The target is a nuclear transport factor 2 family protein from Actinomycetota.

Target sequence: MTDKDSPDALREMIERYNDAWNRQDVDAIVSMHAPDFVFHNWTANERVEGDAVREHLDGIFRNTPSLHFTGRRLYARDGLVVSEWTARAERDGQLLEWDGVDVFPFEDGLIKRKDVYSSSHAPRTRDEEKSGPGRQ

Starting minibinder: MDEEEKKEIEKAKEIFQKIYNKLEKSDDSSPDYKQLKGILEIALEAIEQDGSPYFVFALFKLIKQNPAYKEIIIKVLQ

In silico complex, binder last:
């Protein structure tokens, strides 16, 4: 039996959580949160908790339906995961890409907090004027 | 990574290490204390593994902005 807050267990939990975000499955996401879960995006100065968490997620996916996260590195300790990711989205015909870091304290196998620090800087996708479409 | 980023990473490493060493001497065992200690361990590990400069800088900013961690950092550096 694996300790619910062990690094291996928490790594698997965050992998499922990130997949739920990419499926935009709000029910799955919320099911992994502790009852007193706090979402805090420190870059955007957004703090959400309680019954507002579901509406916040609905808003994110409604406003940015093409949102997709690619995991880069995931660090786990007892009761803690830090996840590095890159996000991509398309908005008004422009491709946006940015990096972020999530810090996840856990309690009893559930996510207690999600603290996000993300760059809102969009890498631009060059028009193909110089590189051409076949750039590898 | 460019030379300026390398210098900033080394500065961040020194600051992370200093805070971590002070935390090791403290007898505080609160959840925030343990979380901050874990975050610092991860940051130092990431630097040793040639981790992304952005990742390191993000952790640095995050621990300074979160009031719980900021208060601990101020306490242990006094």
């Amino acid at each position: 039996m694996t300790d619910k807050d062990s690094p291996d267990a928490l790594r698997e939990m965050i992998e499922r959580y990130n997949d739920a975000w990419n499926r935009q499955d709000v029910d799955a996401i919320v099911s992994m949160h502790a009852p007193d879960f706090v979402f805090h995006n420190w870059t955007a100065n957004e703090r959400v908790e309680g019954d507002a968490v579901r509406e916040h997620l609905d808003g994110i996916f409604r406003n940015t339906p093409s949102l997709h996260f690619t995991g880069r590195r995931l660090y786990a300790r007892d009761g803690l995961v830090v996840s590095e990711w890159t996000a991509r989205a398309e908005r008004d015909g422009q491709l946006l890409e940015w990096d972020g870091v999530d810090v996840f304290p856990f309690e009893d196998g559930l996510i207690k907090r999600k603290d996000v620090y993300s760059s809102s800087h969009a890498p631009r996708t060059r028009d193909e004027e110089k590189s051409g479409p076949g750039r590898q | 990574m460019d030379e300026e980023e390398k210098k900033e990473i080394e500065k961040a490493k020194e600051i992370f290490q200093k805070i971590y060493n002070k935390l090791e001497k403290s007898d505080d065992s609160s959840p925030d204390y343990k979380q901050l200690k874990g975050i610092l361990e991860i940051a130092l590990e990431a630097i040793e593994q040639d981790g992304s400069p952005y990742f390191v800088f993000a952790l640095f900013k995050l621990i300074k902005q979160n009031p719980a961690y900021k208060e601990i950092i101020i306490k242990v550096l006094q």

Every structure and outcome here comes from a prediction model, not a measurement, and real binding may differ.

We begin with I42->L + L62->Y + Q65->V + P67->M, which comes out far behind the starting design in the prediction. On the binder's second helix, L42 keeps target Y75 and V82 but lets go of R77. On the third, Y62 trades target W42 for Y117. V65 still touches that tryptophan, but binder N66 and M67 do not, so thinner cover there may contribute.

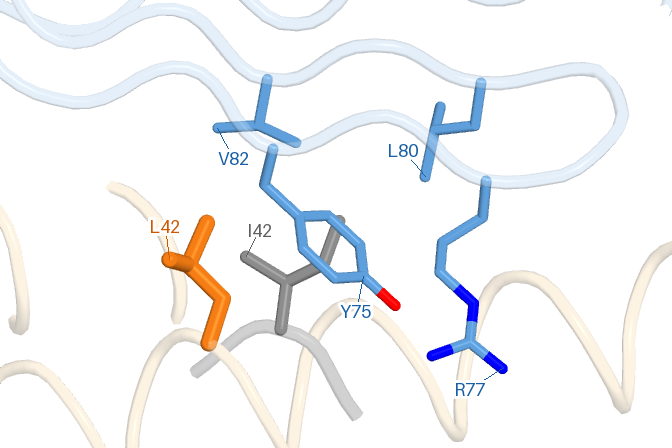
I42->L beside target Y75, R77, L80 and V82, with the old side chain gray, the new one orange and target residues blue. Throughout, dashed lines are the polar contacts of just the one model drawn; the discussion ignores those that don't recur across predictions.

Again from the starting design, I39->M + A58->V + Q65->N + P67->I underperforms in silico. Methionine at 39 rests on target L80 instead of V103, and I67 loses the proline's contact with target W42. V58 and N65 keep their partners, but binder F55 slips off target Y75 and E84, perhaps because the branched valine nudges its helix.

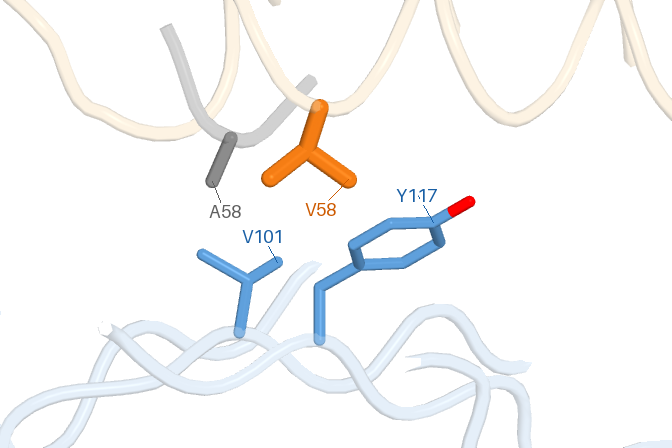
A58->V with target V101 and Y117.

The calculation strongly disfavors E45->D + N66->D. The shorter acid at 45 keeps its salt bridge to target R77 but no longer lies against Y75. In the binder's loop, D66 leaves target W42 and pairs with R113, which also brings it close to the negative D115. Lost packing and charge repulsion could both outweigh the new pair.

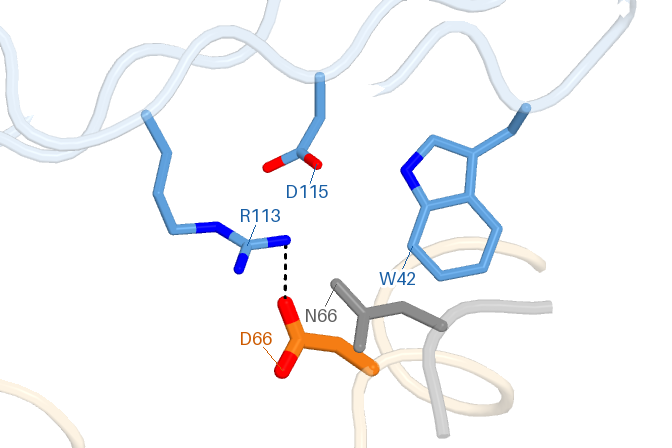
N66->D among target W42, R113 and D115.

Next, A46->I + L59->W + K61->L + Q65->F comes out well behind in the prediction. I46 gains contact with target Y75 and F65 stays on W42, but the tryptophan at 59 finds no steady partner. Leucine at 61 cannot make the lysine's hydrogen bond to target Y117 and only grazes it. Added hydrophobic bulk does not necessarily add fit.

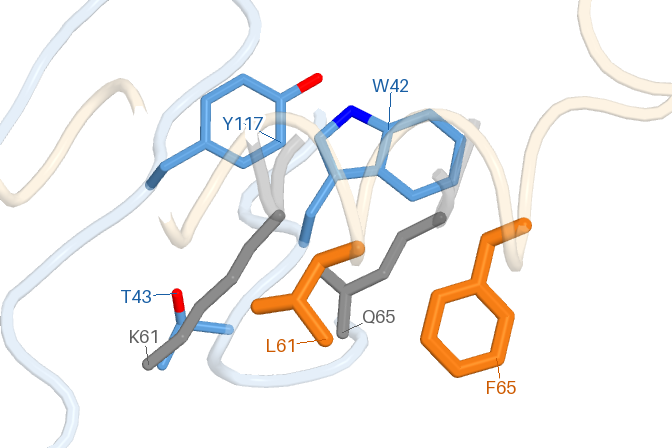
Q65->F and K61->L near target W42, T43 and Y117.

With A46->F + F55->I, the mutant underperforms badly in silico. Binder F55 spanned target Y75, V82, E84 and V101, whereas isoleucine reaches only the last two. F46 now meets target Y75, while binder E45 loses it. The new ring apparently does not make up for the one removed.

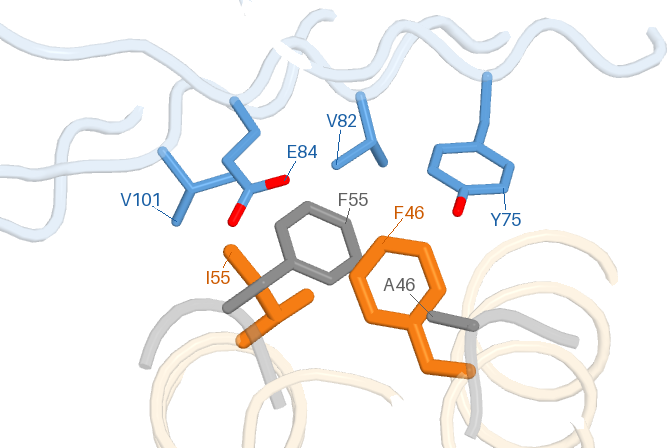
F55->I and A46->F with target Y75, V82, E84 and V101.

F55->L + A58->S comes out ahead in the prediction and becomes the current lead. Leucine keeps all the phenylalanine's partners, and serine stays against target V101 and Y117. Binder I39, Y54 and L59 gain contacts with target L80, V101 and V82, respectively, though Y54 and K61 each lose a hydrogen bond. A slimmer residue at 55 may let the helices settle against the target's strands, but the two substitutions are not tested separately.

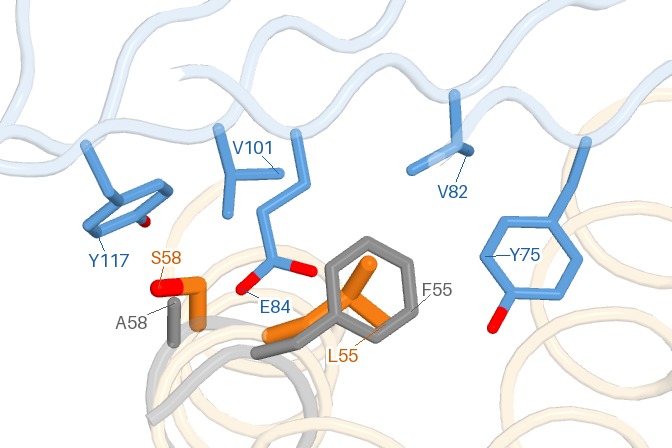
F55->L and A58->S against target Y75, V82, E84, V101 and Y117.

On this new background, S58->N + L59->R is heavily disfavored by the calculation. N58 loses target V101 and Y117, and R59 leaves V82 for a salt bridge with D99. The whole binder shifts. Larger polar side chains seem poorly suited to this mostly nonpolar patch, even when a new charge pair forms.

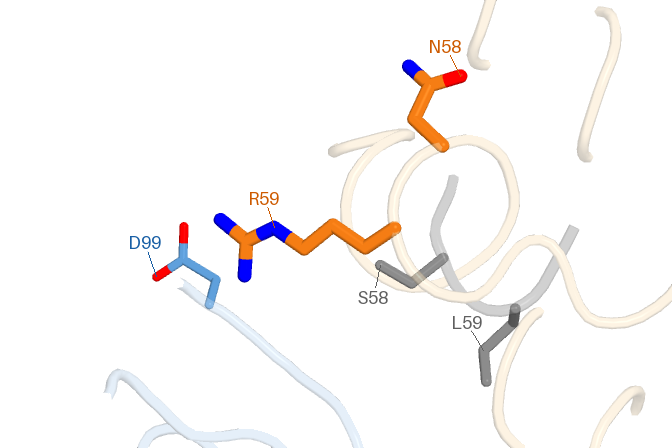
L59->R and S58->N with target D99, the old binder laid onto the new pose.

The mutant I42->V + Y54->L + S58->A + Q65->Y falls behind the current lead in the prediction. V42 no longer reaches target L80, while A58 keeps the serine's partners. L54 still covers the stretch around target G100 but gives up hydrogen bonds to the backbone of Y117, S118 and S119. Y65 loses target Y117, and binder L62 loses W42. We cannot assign the decline to any one substitution.

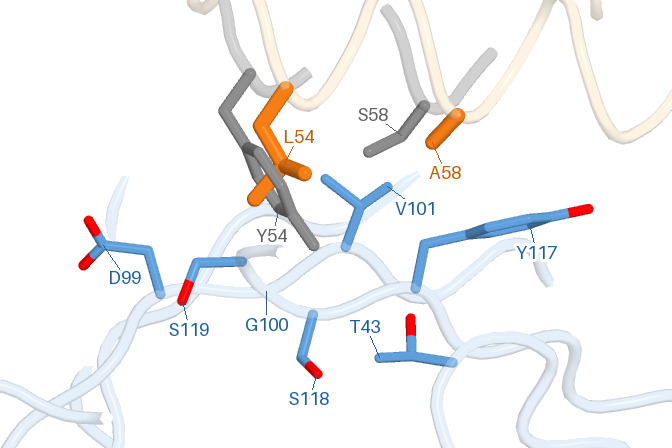
Y54->L and S58->A near target D99, G100, V101, Y117, S118 and S119.

Q35->L + I42->L + D50->W + Y69->F underperforms by a wide margin in silico. The model cannot place this binder reliably, so there are no new contacts to read. In the current lead, Q35 rests on target P105, I42 sits among Y75, R77, L80 and V82, and D50 and Y69 are marginal. I42->L has appeared in a large loss before, which makes it a suspect, though only that.

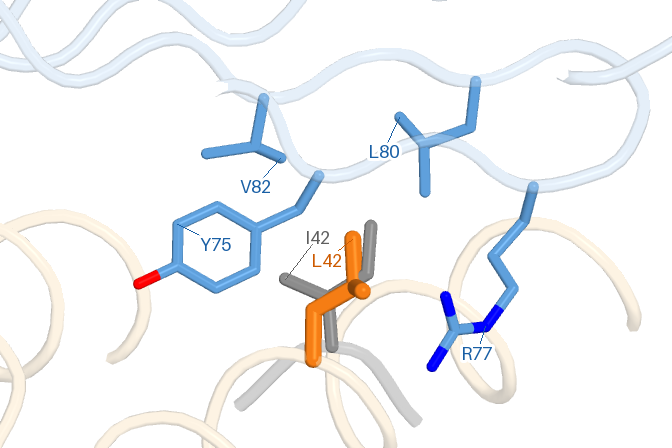
I42->L with target Y75, R77, L80 and V82.

For A46->I + S58->T, the prediction puts the mutant far behind. Both residues keep their target partners, Y75 for position 46 and V101 and Y117 for 58. Elsewhere, binder I39 loses target V103, S52 loses its hydrogen bond to E84, and Y54 leaves G100. Branched side chains at these close approaches may prop the helices away from the surface.

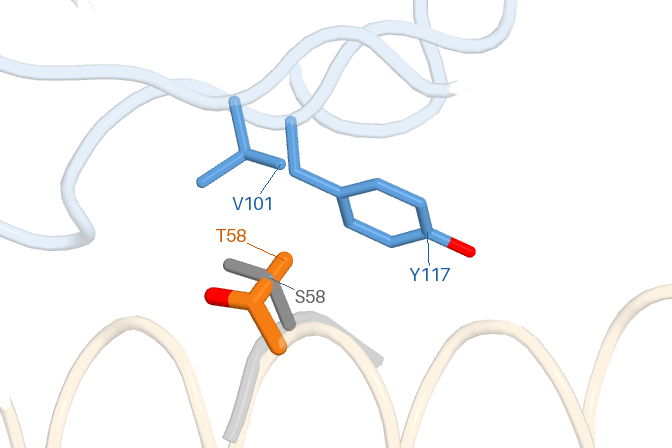
S58->T next to target V101 and Y117.

Now Q35->E + Y54->L + K61->D + N66->M outperforms the current lead in silico and takes its place. E35 stays on target P105 and adds salt bridges to K112 and R113, a natural match for an acid. D61 accepts a hydrogen bond from target Y117, M66 lies against R113, and binder Y69 gains a hydrogen bond to that arginine. L54 covers target D99, G100 and V101 without the tyrosine's backbone bonds. Since Y54->L also appeared in a losing mutant, the new polar contacts are a plausible source of the gain.

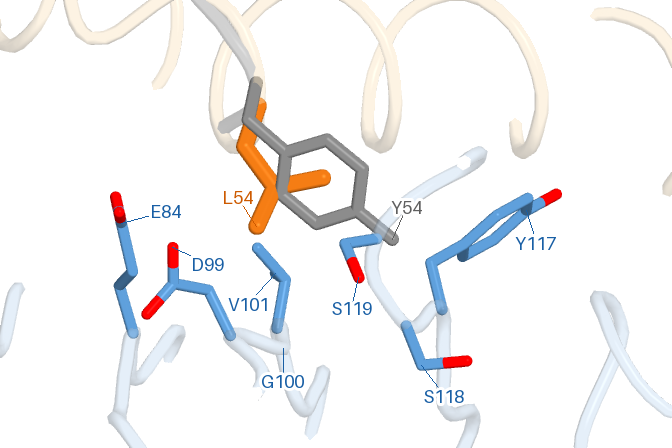
Y54->L with target D99, G100, V101, Y117, S118 and S119.

Against that lead, I39->N + I42->Q + D50->F + L62->F is strongly disfavored by the calculation, which finds no trustworthy placement. The two isoleucines had covered a patch including target L80, V82 and V103, and polar amides are probably poor replacements. The mutant also removes the acid that paired with target R73 and enlarges the residue beside W42.

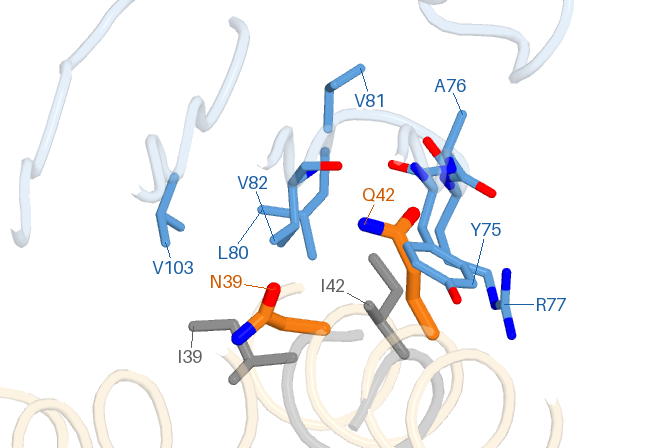
I42->Q and I39->N near target Y75, R77, L80, V82 and V103, with the mutant laid onto the earlier pose.

E35->A + E41->R + D50->G + L62->F lands far behind in the prediction. Three binder acids disappear, along with their salt bridges to target K112, R113, R77 and R73. R41 now puts a positive charge next to target R77, which should repel it. F62 keeps most of the leucine's partners but loses target W42.

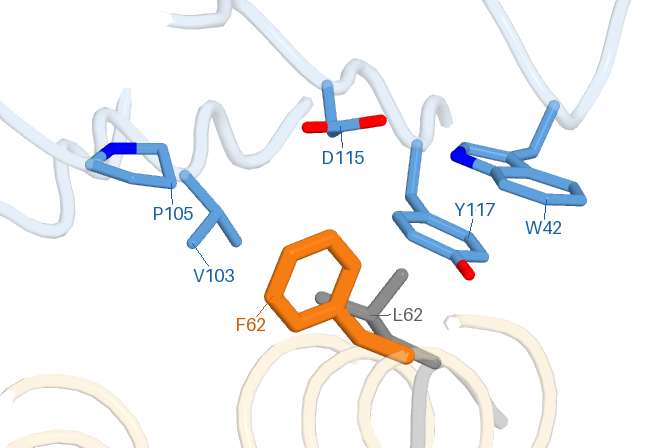
L62->F among target W42, V103, P105, D115 and Y117.

The calculation also weighs heavily against Q49->R + S52->L + L55->K + L62->M. The first two substitutions remove hydrogen bonds to target Y75 and E84. Lysine at 55 makes no steady contact where leucine sat on target Y75, V82 and E84, despite the nearby acid. M62 loses target W42 and its backbone hydrogen bond to Y117.

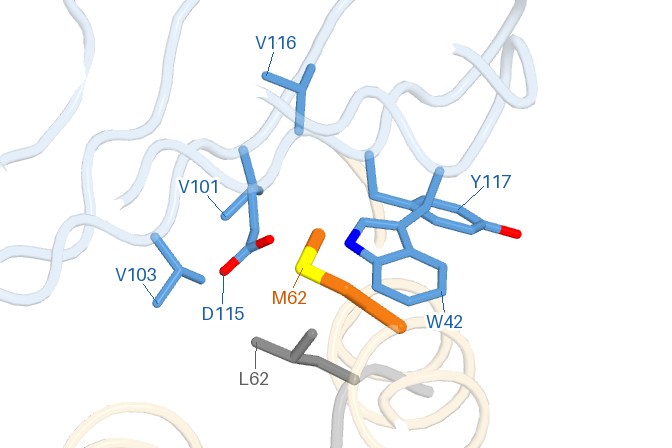
L62->M with target W42, V103, D115 and Y117.

I39->P + E41->Q + L55->I + L62->F greatly underperforms in silico. Proline keeps target L80 but loses V103, and may strain the binder's second helix. Neutral Q41 cannot form the salt bridge to target R77. I55 moves off target V82 toward R73, and F62 again misses W42.

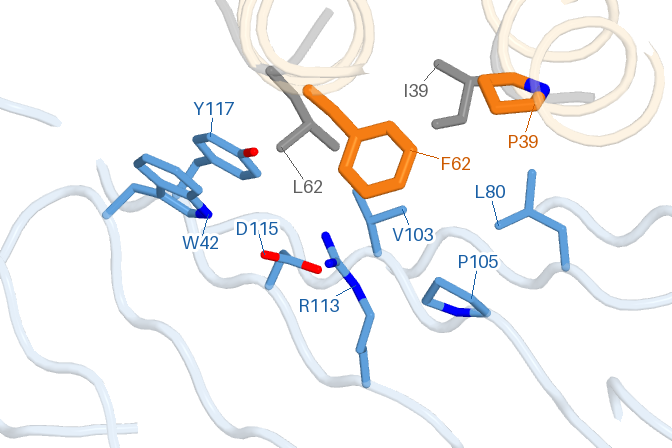
L62->F and I39->P near target W42, L80, V103, D115 and Y117.

With E41->D + I42->R + L62->M + M66->I, the mutant comes out far behind in the prediction, and its position on the target is uncertain. Arginine at 42 would bring a charge to a site flanked by target L80, V82 and the positive R77. That is a likely problem, but the other substitutions also alter residues that touched the target.

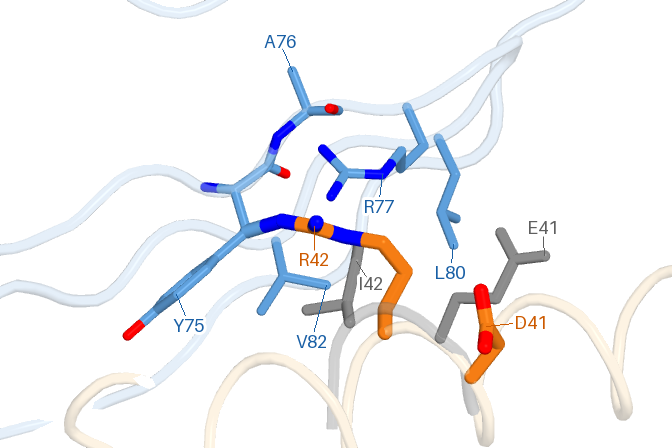
I42->R and E41->D beside target Y75, R77, L80 and V82.

E35->L + L54->Y is disfavored by the calculation. L35 touches target L80 and P105 but gives up the salt bridges to K112 and R113. The restored tyrosine bonds to the target backbone at D99, Y117 and S119, while binder L55 loses target V82 and L62 loses V103. The result fits a useful role for the acid at 35, without isolating it.

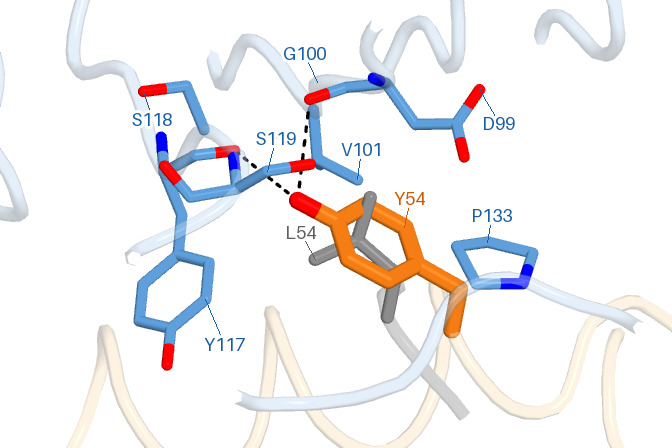
L54->Y with target D99, G100, V101, Y117, S119 and P133.

Q17->E + I42->V + F60->Y + M66->E comes out about level in the prediction, and the current lead stays. Binder positions 17 and 60 have no steady contact before or after. V42 loses target L80, and E66 leaves R113 and sits near the like-charged D115. The hydrogen bond to target Y117 passes from binder D61 to Q65. The contacts do not explain why these changes cost so little.

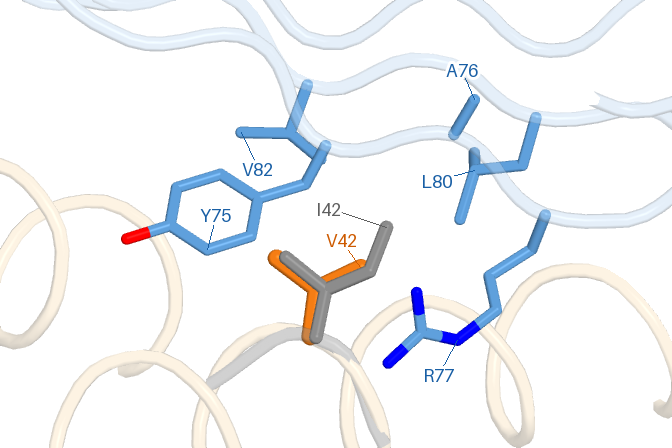
I42->V with target Y75, R77, L80 and V82.

A12->M + D50->N performs about the same in silico and is not carried forward. Position 12, on the binder's first helix, stays clear of the target. N50 loses the salt bridge to target R73, suggesting that this loop pairing adds little.

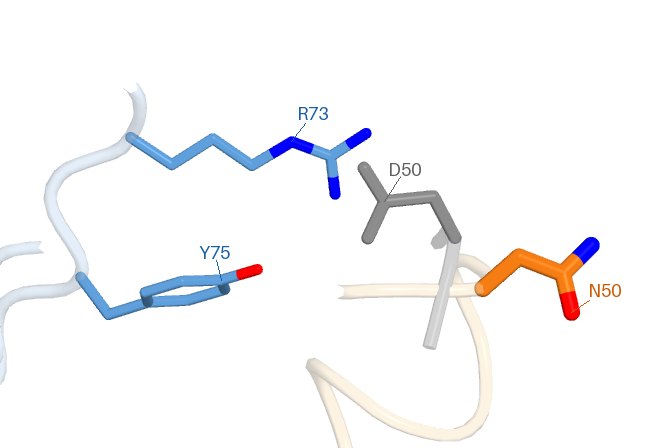
D50->N near target R73 and Y75.

The best design overall carries Q35->E + Y54->L + F55->L + A58->S + K61->D + N66->M, and it comes out far ahead of the start in the prediction.

Final sequence: MDEEEKKEIEKAKEIFQKIYNKLEKSDDSSPDYKELKGILEIALEAIEQDGSPLLVFSLFDLIKQMPAYKEIIIKVLQ

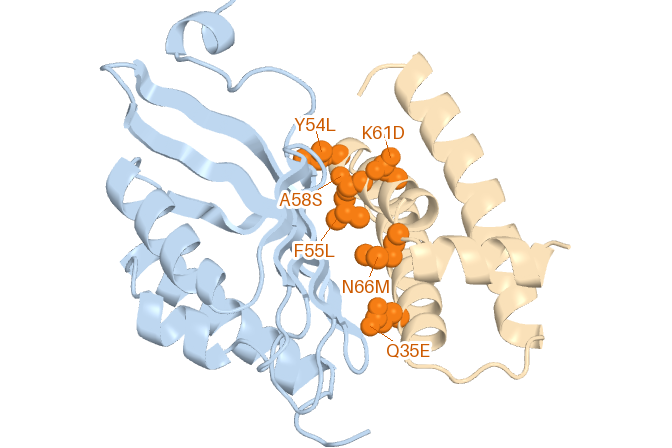
The final complex, with the target pale blue, the binder pale orange and the side chains that differ from the start as orange spheres.

So what does this target want? Since substitutions always came in groups, we are reading patterns. The predictions favor two helices laid across its strands with medium-sized aliphatic side chains: binder I39 and I42 over target L80, V82 and V103, L54 over G100 and V101, L55 and L59 on V82, and L62 between W42, V103 and Y117. Valine appears tolerable at 42, and a small alanine or serine suits 58.

Around that core, they favor acids facing the target's positive residues, with binder E35 at K112 and R113, and E41 and E45 at R77. Hydrogen-bond partners for target Y75, E84 and Y117 come from binder Q49, S52 and D61, while the acid at 50 looks optional.

The predictions argue against polar or charged replacements at binder positions 39, 42, 55 and 59, extra bulk at 46 and 58, and a positive charge facing target R77. Even similar side chains deserve care: leucine at 42, isoleucine at 55, and methionine or an aromatic ring at 62 appear only in mutants that fall far behind.